Side-chain swaps in a minibinder against [ribosomal protein bS18]-alanine N-acetyltransferase

Target, the Actinomycetes [ribosomal protein bS18]-alanine N-acetyltransferase, or possibly one domain of it: MRWWDIETVLPLEEELFAGDPPWSAEQFWSELSGVPDTRWYVVAEAADELVGYAGLSAPAMPGDTADVLTIAVAASAQRSGIGTVLLDALSGEARRRGAAELLLEVRADNEPAQAFYQRHGFERIAVRRNYYAGRRDGFVLRKRLPDNR

Starting minibinder, 82 residues: MTLRLMAFAGGDEPVMAAELRREGDKIVVVNLLVNAKSEKEAQEIKEQMISVIRTFIDANGLDSDKYSNEELLKAIEDNLIN

Predicted complex (target, then binder):
């Protein structure tokens, strides 16, 4: 993701995360200022259109935790495996940086996202009460990463 | 459909880019780029690309298990651009 992608990303962010709330342009600028040291962002394009993006918080030290900060796929592309490709790219980069595990947070009422993460080896390890707007709970999910030879 | 997956390290050049297209019952690797600081890093990115390609094959209703890692690595090496 480059700084000129932010204008293209914001409508997707609004559509997908309207209640969470969506990230602002300033938050995306802040994220990109951390690339590549503390942040890693990937974009997916189909038919020359941006259809998805994902972002990783790097582990502080080898053996620490990396975080999936965001993963988003346009509704038009959600049945094309792009979400899996993006998550796999984040997992691979986390492993390359020496992370022992991935963490993420997801709304307790977002059952499709939870099922998606569970299929990809994530398990719930905690609940954060009233974490999201409207006093909605969040789940903390964890995926252990295999050793990087 | 043609999928482009790109990651950048703060510059205009990607550190990883993959362009994949479905043609009938197969996935074609159209373009690949690995911009790594070391041979170790390049190999790690290529292994990540193998996983991405398998994921894209499976997501398109094909069977990625029909291909060995050696076959996928060869496809990566044959299509790698700077």
């Amino acid at each position: 993701m480059r700084w000129w992608d932010i204008e293209t990303v914001l409508p997707l962010e609004e559509e997908l995360f309207a209640g969470d709330p969506p990230w602002s342009a300033e938050q995306f600028w802040s994220e990109l200022s951390g690339v590549p040291d503390t942040r890693w962002y990937v974009v997916a394009e189909a038919a020359d259109e941006l259809v998805g993006y994902a972002g990783l918080s790097a582990p502080a030290m080898p053996g620490d935790t990396a975080d999936v900060l965001t993963i988003a796929v346009a509704a038009s592309a959600q049945r094309s495996g792009i979400g899996t490709v993006l998550l796999d790219a984040l997992s691979g980069e986390a492993r390359r940086r020496g992370a022992a595990e991935l963490l993420l947070e997801v709304r307790a009422d977002n059952e499709p996202a939870q099922a998606f993460y569970q299929r990809h080896g994530f398990e719930r390890i905690a609940v954060r009460r009233n974490y999201y707007a409207g006093r909605r709970d969040g789940f903390v999910l964890r995926k252990r990463l295999p050793d990087n030879r | 459909m043609t999928l482009r997956l790109m990651a950048f390290a703060g510059g205009d050049e990607p550190v990883m880019a993959a362009e994949l297209r479905r043609e009938g019952d197969k996935i074609v690797v159209v373009n690949l780029l690995v911009n790594a600081k070391s041979e170790k890093e390049a190999q790690e990115i290529k292994e990540q690309m193998i996983s991405v390609i398998r994921t894209f094959i499976d997501a398109n209703g094909l069977d990625s298990d029909k291909y060995s890692n050696e076959e996928l690595l060869k496809a990566i090496e044959d299509n790698l651009i700077n």

The site combined a strand, a helix and nearby loops of the target. The binder's first strand paired with the backbone of target Val43 and Glu45, and the following loop reached target Arg2 and Pro36. The binder's first helix lay along the target helix running from Ile82 to Arg96. All structures and outcomes here were predicted, not measured, and real binding may differ. Each mutant was made from, and compared with, the best binder so far, called the reference.

Mutant 1 combined p.Leu3Arg and p.Met6Leu in the first strand, where Leu3 had touched target Ile82 and Val85, and Met6 target Val43 and Glu45. For this pair, predicted binding was lower. The binder could not be placed reliably. A charge facing a hydrophobic patch was a plausible cause, although neither swap was tested alone.

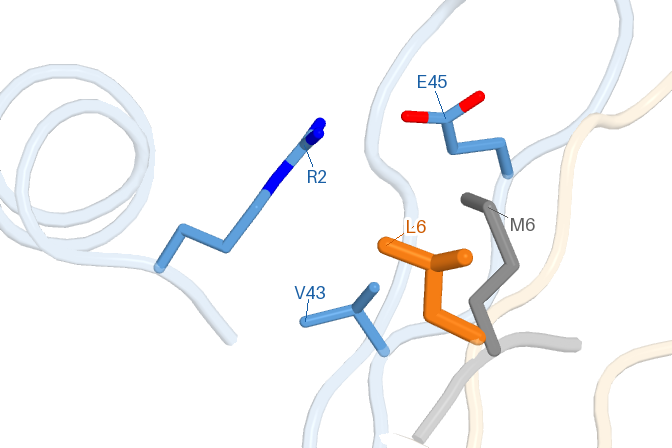
The p.Met6Leu swap, overlaid on the earlier pose, with the old side chain gray, the new one orange, and target Arg2, Val43 and Glu45 blue. Dashes in these pictures mark polar contacts in a single prediction; the text counts only contacts that most of the models share.

Mutant 2 carried p.Met16Ile in the second strand, where methionine had rested against target Trp40. Against the reference, it likely lost on predicted binding. No dependable complex emerged, but the shorter, β-branched isoleucine may have been unable to reach the ring as flexible methionine did.

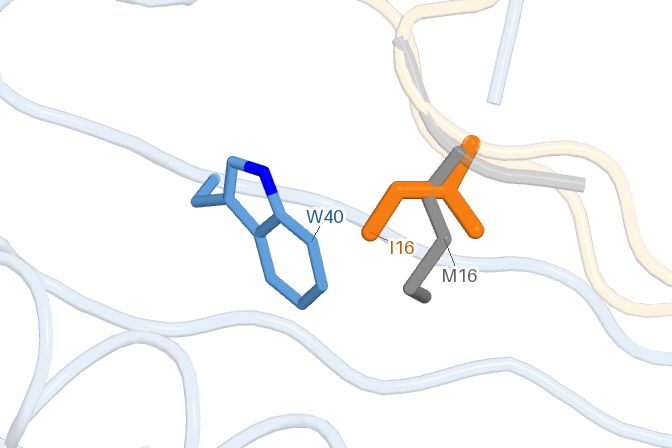
The p.Met16Ile swap beside target Trp40.

Mutant 3 paired p.Phe8Gln with p.Glu41Gln. In the binder's loop, Phe8 had lain against target Arg2, while helical Glu41 had formed a salt bridge with target Arg96. The computed binding call was a loss. The binder's position became uncertain, and removing the ring, the charge or both could have been responsible.

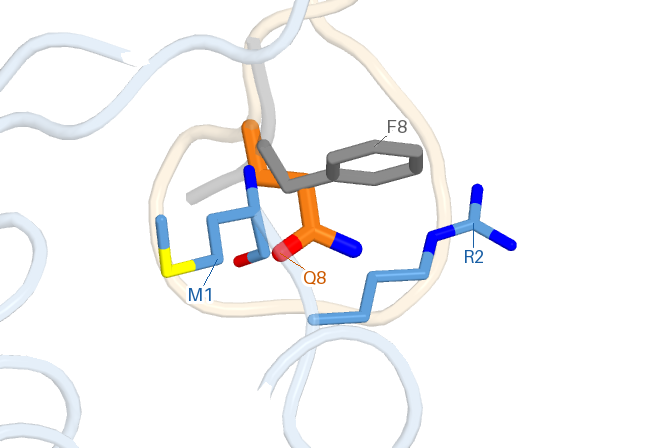
The p.Phe8Gln swap near target Met1 and Arg2.

Mutant 4 combined p.Met6Arg and p.Phe8Tyr, replacing the strand residue over target Val43 and Glu45 and the loop residue against target Arg2. With both in place, the target was predicted to be engaged far better, and this mutant became the reference. Binder Arg6 kept the backbone pairing and added salt bridges to target Asp5 and Glu45, although binder Arg4 lost its own to Glu45. The tyrosine spread across target Met1, Arg2 and Trp4. Target Arg2 also gained hydrogen bonds to the backbone of binder Gly10 and Gly11 and a salt bridge to binder Asp12. Complementary charge and a better-seated loop probably helped, but neither swap could be credited alone.

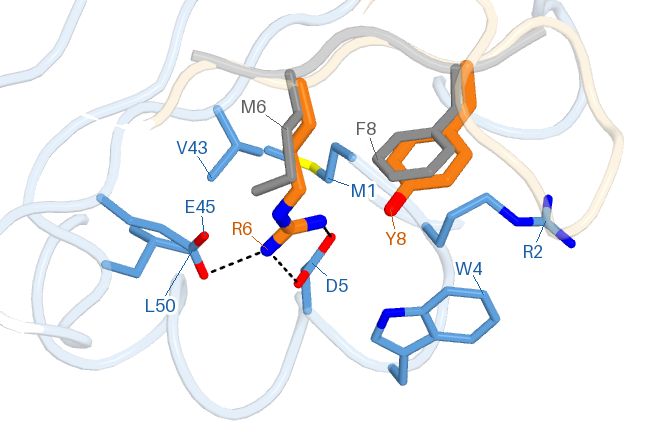
The p.Met6Arg and p.Phe8Tyr swaps among target Met1, Arg2, Trp4, Asp5, Val43 and Glu45.

Mutant 5 carried p.Val52Asp in the helix, where valine had touched target Ala89 and hydrogen-bonded through its backbone to target Asp88. The swap strongly disfavored predicted binding and left no trustworthy arrangement of the chains. A carboxylate here would probably be partly buried and repelled by target Asp88.

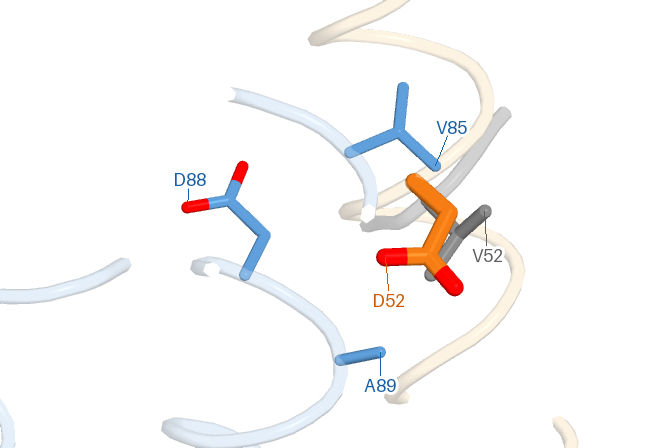
The p.Val52Asp swap facing target Val85, Asp88 and Ala89.

Mutant 6 introduced p.Gly10Leu and p.Gly11Glu, at loop glycines whose backbones had bonded to target Arg2. For these swaps, computed binding was far lower, and the complex was poorly defined. Glycine permits backbone angles that strain other residues, so at least one of these positions may have needed that freedom.

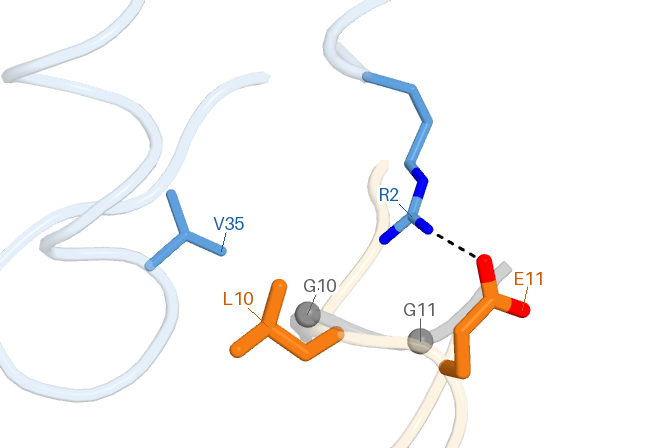
The p.Gly10Leu and p.Gly11Glu swaps near target Arg2 and Val35.

Mutant 7 combined p.Thr2Asn and p.Gly10Trp. Binder Thr2 had grazed target Glu45, Ala46 and Ala47, and Gly10 had bonded to target Arg2. The pair likely tied with the reference on predicted binding and was not kept. Asparagine remained peripheral, while tryptophan met target Pro36 and Asp37, and binder Arg4 regained its bridge to target Glu45. These contacts may have offset the lost bonds from binder positions 10 and 11 to target Arg2.

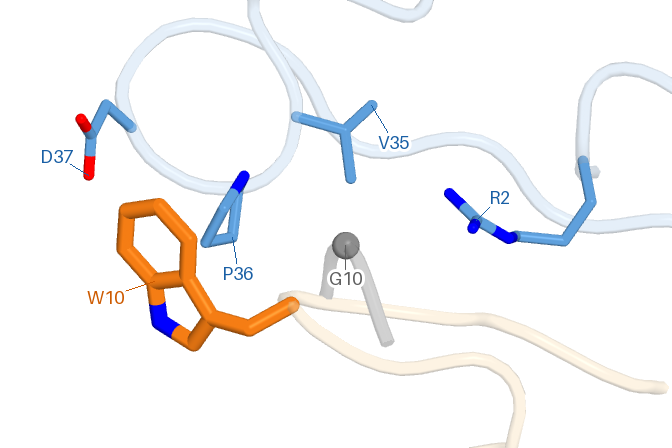
The p.Gly10Trp swap with target Arg2, Val35, Pro36 and Asp37.

Mutant 8 carried p.Ala59Val, at a helix position touching target Gly81. The computed binding call was a large gain, and the swap was carried forward. Valine kept that contact and also reached target Thr84. Because glycine lacks a side chain, the target probably offered a hollow that valine filled more fully than alanine.

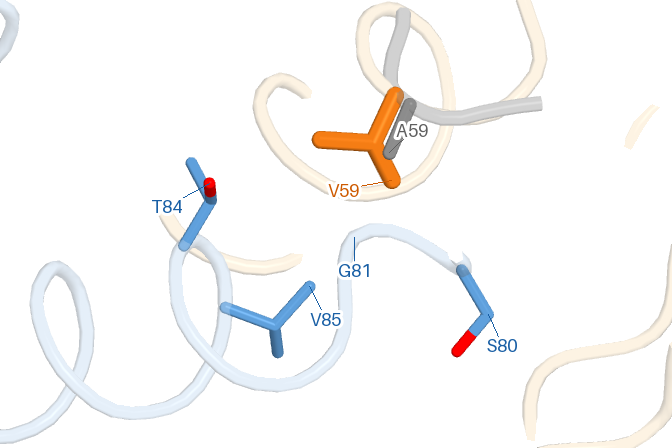
The p.Ala59Val swap beside target Ser80, Gly81, Thr84 and Val85.

Mutant 9 paired p.Ile27Val with p.Val52Ile. Binder Ile27, in the third strand, had made no lasting target contact, whereas Val52 had met target Asp88 and Ala89. With both swaps, the modelled target was engaged better, and this mutant became the reference. Neither position changed partners, although binder Arg4 moved its salt bridge from target Asp48 to Glu45. Isoleucine may have fitted more snugly between the helices, but the contacts did not establish a cause.

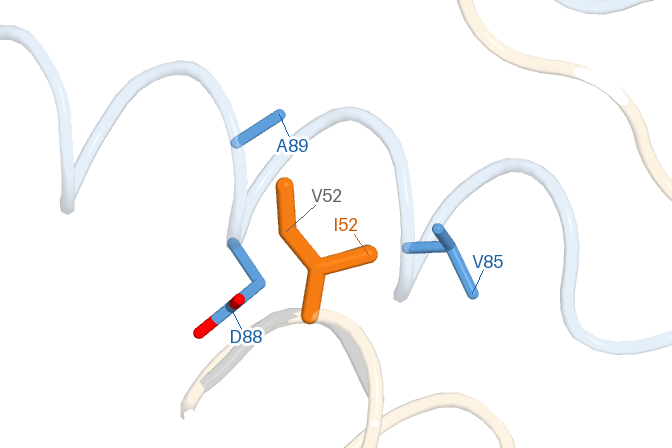
The p.Val52Ile swap facing target Val85, Asp88 and Ala89.

Mutant 10 combined p.Arg4Tyr, p.Glu44Gln and p.Phe56Ile. Binder Arg4 and Glu44 had formed salt bridges with target Glu45 and Arg96, respectively, and Phe56 had brushed target Val85. Together the swaps disfavored predicted binding. Tyrosine preserved the strand pairing, glutamine still touched target Arg96, and isoleucine settled against target Val85. Both salt bridges were gone, however, which probably outweighed the added packing.

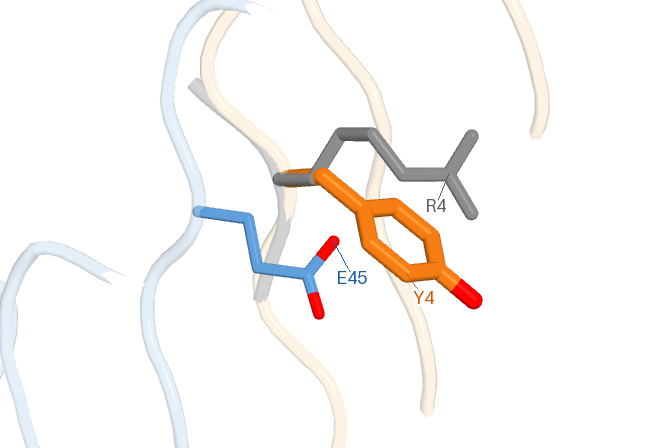
The p.Arg4Tyr swap beside target Glu45.

Mutant 11 introduced p.Gln48Leu and p.Asn60Gln in the helix. Binder Gln48 had hydrogen-bonded to the backbone of target Ala89 and touched target Gly92 and Glu93, while Asn60 had no steady partner. For this pair, predicted binding was steady, and the reference stayed. Leucine contacted target Trp40 and Gly92, and the new glutamine skimmed target Ser80. Hydrophobic contact apparently compensated for the hydrogen bond.

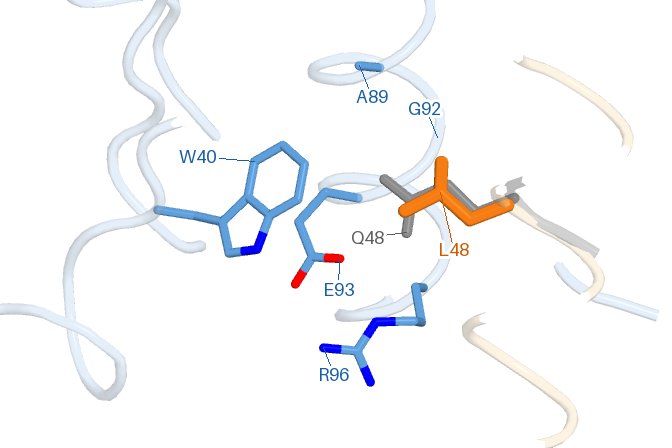
The p.Gln48Leu swap among target Trp40, Ala89, Gly92 and Glu93.

Mutant 12 combined p.Met1Trp, p.Gly10Tyr and p.Gln48Arg. The old residues had, respectively, grazed target Ser80, bonded to target Arg2 and bonded to target Ala89. Against the reference, the trio likely lost heavily on computed binding. Tryptophan reached target Ile82, and tyrosine target Pro36 and Asp37. Arginine bridged to target Glu93 but sat near target Arg96, which lost its salt bridge with binder Glu41. Repulsion between the arginines was a plausible contributor, though it was not isolated.

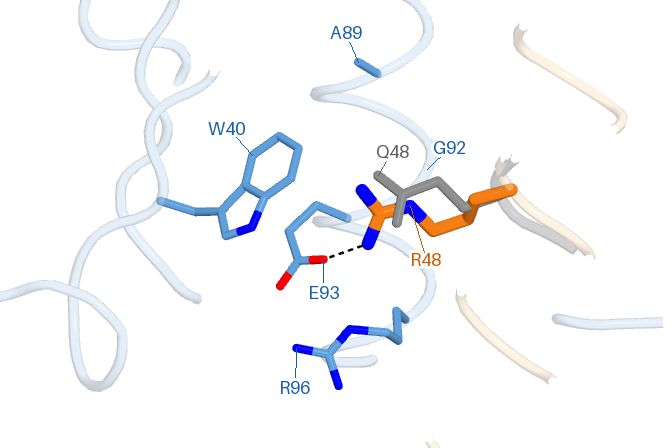
The p.Gln48Arg swap among target Trp40, Gly92, Glu93 and Arg96.

Mutant 13 carried p.Gln48Thr alone, replacing the glutamine that spanned target Ala89, Gly92 and Glu93. The predicted binding call was a loss. Threonine retained only the contact with target Gly92, and binder Arg4 shifted its bridge from target Glu45 to Asp48. The short, branched side chain seemingly surrendered a hydrogen bond without supplying new packing.

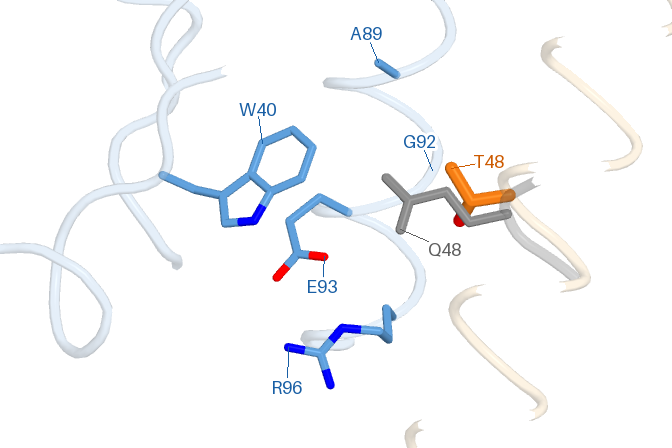
The p.Gln48Thr swap opposite target Ala89, Gly92 and Glu93.

Mutant 14 paired p.Asp12Met with p.Phe56Leu. Binder Asp12 had bridged to target Arg2 and touched target Trp4, while Phe56 had lightly met target Val85. With these swaps in place, the target was predicted to be engaged far worse. Methionine stayed against target Trp4 but could not form the salt bridge. Leucine contacted target Val85, which binder Leu3 no longer touched. A weakened loop anchor, disturbed packing or both could explain the drop.

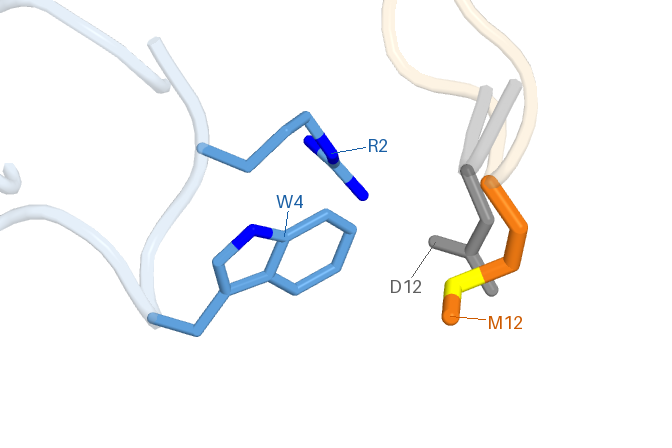
The p.Asp12Met swap beside target Arg2 and Trp4.

Mutant 15 combined p.Tyr8Gln and p.Glu41Arg. Binder Tyr8 had covered target Met1, Arg2 and Trp4, and Glu41 had paired with target Arg96. The swaps strongly disfavored modelled binding. Glutamine touched only target Arg2, which lost its bond to binder Gly10, and the new arginine put positive charge near target Arg96. Reduced loop packing and charge repulsion may both have contributed.

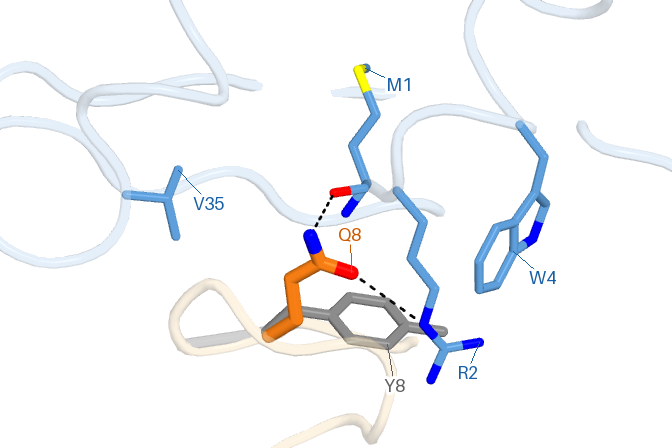
The p.Tyr8Gln swap with target Met1, Arg2, Trp4 and Val35.

Mutant 16 introduced p.Glu47Lys and p.Gln48Asn in the helix. Binder Glu47 had lacked a consistent target contact, and Gln48 had bonded to target Ala89. For this pair, expected binding was about level, and neither swap was kept. Lysine only grazed target Asn148, while asparagine hydrogen-bonded to the backbone of target Gly92. That substitute bond may explain why asparagine was tolerated where threonine was not.

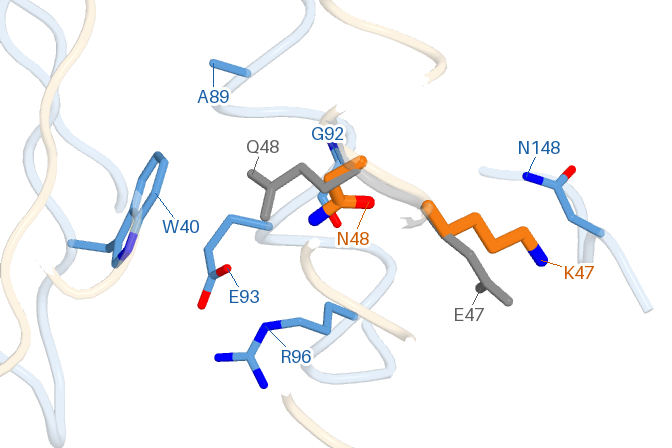
The p.Gln48Asn and p.Glu47Lys swaps with target Ala89, Gly92, Glu93 and Asn148.

Mutant 17 combined p.Arg6Thr, p.Gly10Asp and p.Gln48Asn. Binder Arg6 had bridged to target Asp5 and Glu45, while Gly10 and Gln48 had bonded to target Arg2 and Ala89, respectively. The trio likely tied on predicted binding, leaving the reference unchanged. Threonine kept only the backbone pairing with target Val43, aspartate touched target Pro36, and asparagine again bonded to target Gly92. The contacts did not explain why losing the salt bridges cost so little.

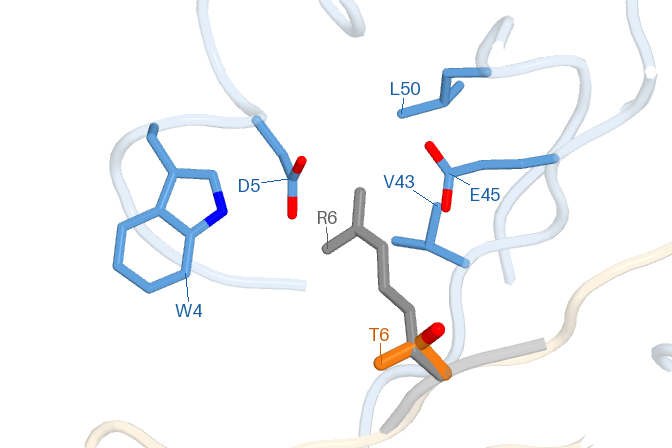
The p.Arg6Thr swap among target Trp4, Asp5, Val43 and Glu45.

Mutant 18 carried p.Gly10Tyr alone, at the loop position whose backbone had bonded to target Arg2. The computed binding call was essentially no change, and glycine was retained. Tyrosine lost that bond and scarcely reached target Pro36, and binder Glu41 lost its bridge to target Arg96. Neither interaction therefore seemed indispensable, and the drop in mutant 12 more likely involved its other swaps.

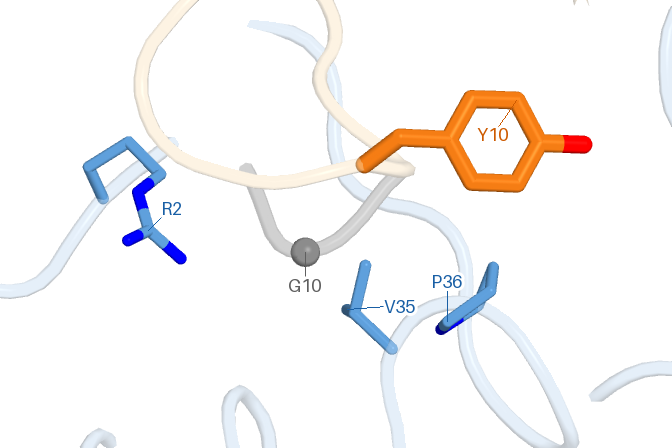
The p.Gly10Tyr swap near target Arg2, Val35 and Pro36.

Mutant 19 combined p.Ala18Met, p.Gln48Leu and p.Asn60Gln. Of the old residues, only Gln48 had made steady contact, with target Ala89, Gly92 and Glu93. With all three in place, the target was predicted to be engaged better, and the swaps were kept. Leucine lay against target Trp40, Ala89 and Gly92, binder Gln60 brushed target Ser80, and binder Phe56 settled onto target Val85. Binder Met18, in the second strand, had no lasting target contact, yet it alone distinguished this design from mutant 11. It may have adjusted the binder's internal packing in this combination.

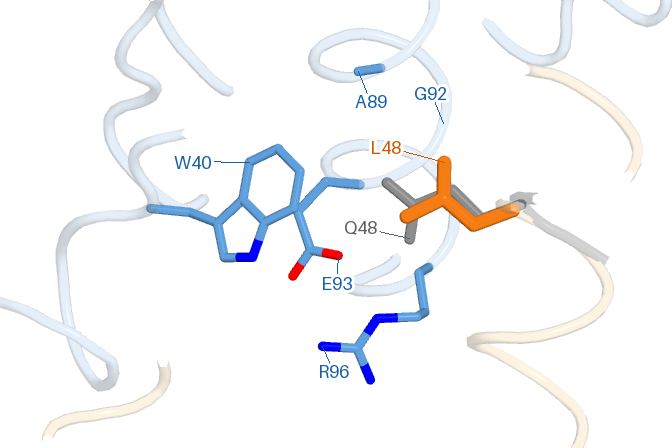
The p.Gln48Leu swap with target Trp40, Ala89, Gly92, Glu93 and Arg96.

Mutant 19 was the best design overall, with predicted binding far better than at the start. It carried p.Met6Arg, p.Phe8Tyr, p.Ala18Met, p.Ile27Val, p.Gln48Leu, p.Val52Ile, p.Ala59Val and p.Asn60Gln.

Final sequence: MTLRLRAYAGGDEPVMAMELRREGDKVVVVNLLVNAKSEKEAQEIKELMISIIRTFIDVQGLDSDKYSNEELLKAIEDNLIN

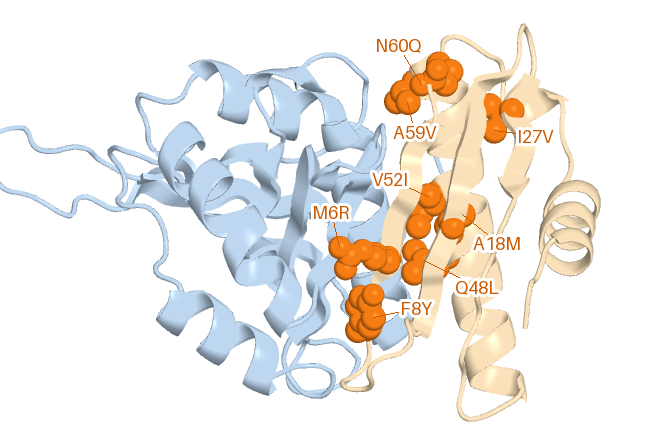
The final complex, with the target pale blue, the binder pale orange and side chains differing from the start as orange spheres.

The predictions favored a binder strand paired with target Val43 and Glu45, with leucines at positions 3 and 5 covering the hydrophobic surface around target Val85. Arginines at binder positions 4 and 6 suited the nearby acidic residues, although threonine at 6 was tolerated in one combination. In the binder's loop, Tyr8, Gly11 and Asp12 were favored around target Arg2 and Trp4, whereas position 10 accepted several side chains. Methionine was preferred at binder position 16, against target Trp40, and at 18, away from the interface.

Along the binder's helix, the predictions favored glutamates at 41 and 44 facing target Arg96, and hydrophobic Ile52 and Val59 against target Ala89 and Gly81. Binder Ser51 and Thr55, never varied, hydrogen-bonded to target Asp88. Binder position 48 suited leucine or an amide able to bond to the target backbone, but not threonine. Features to avoid, several inferred only from combined swaps, were charge at binder positions 3 or 52, positive charge near target Arg96, isoleucine at 16, replacement of both loop glycines, and loss of the ring at 8 or the acid at 12.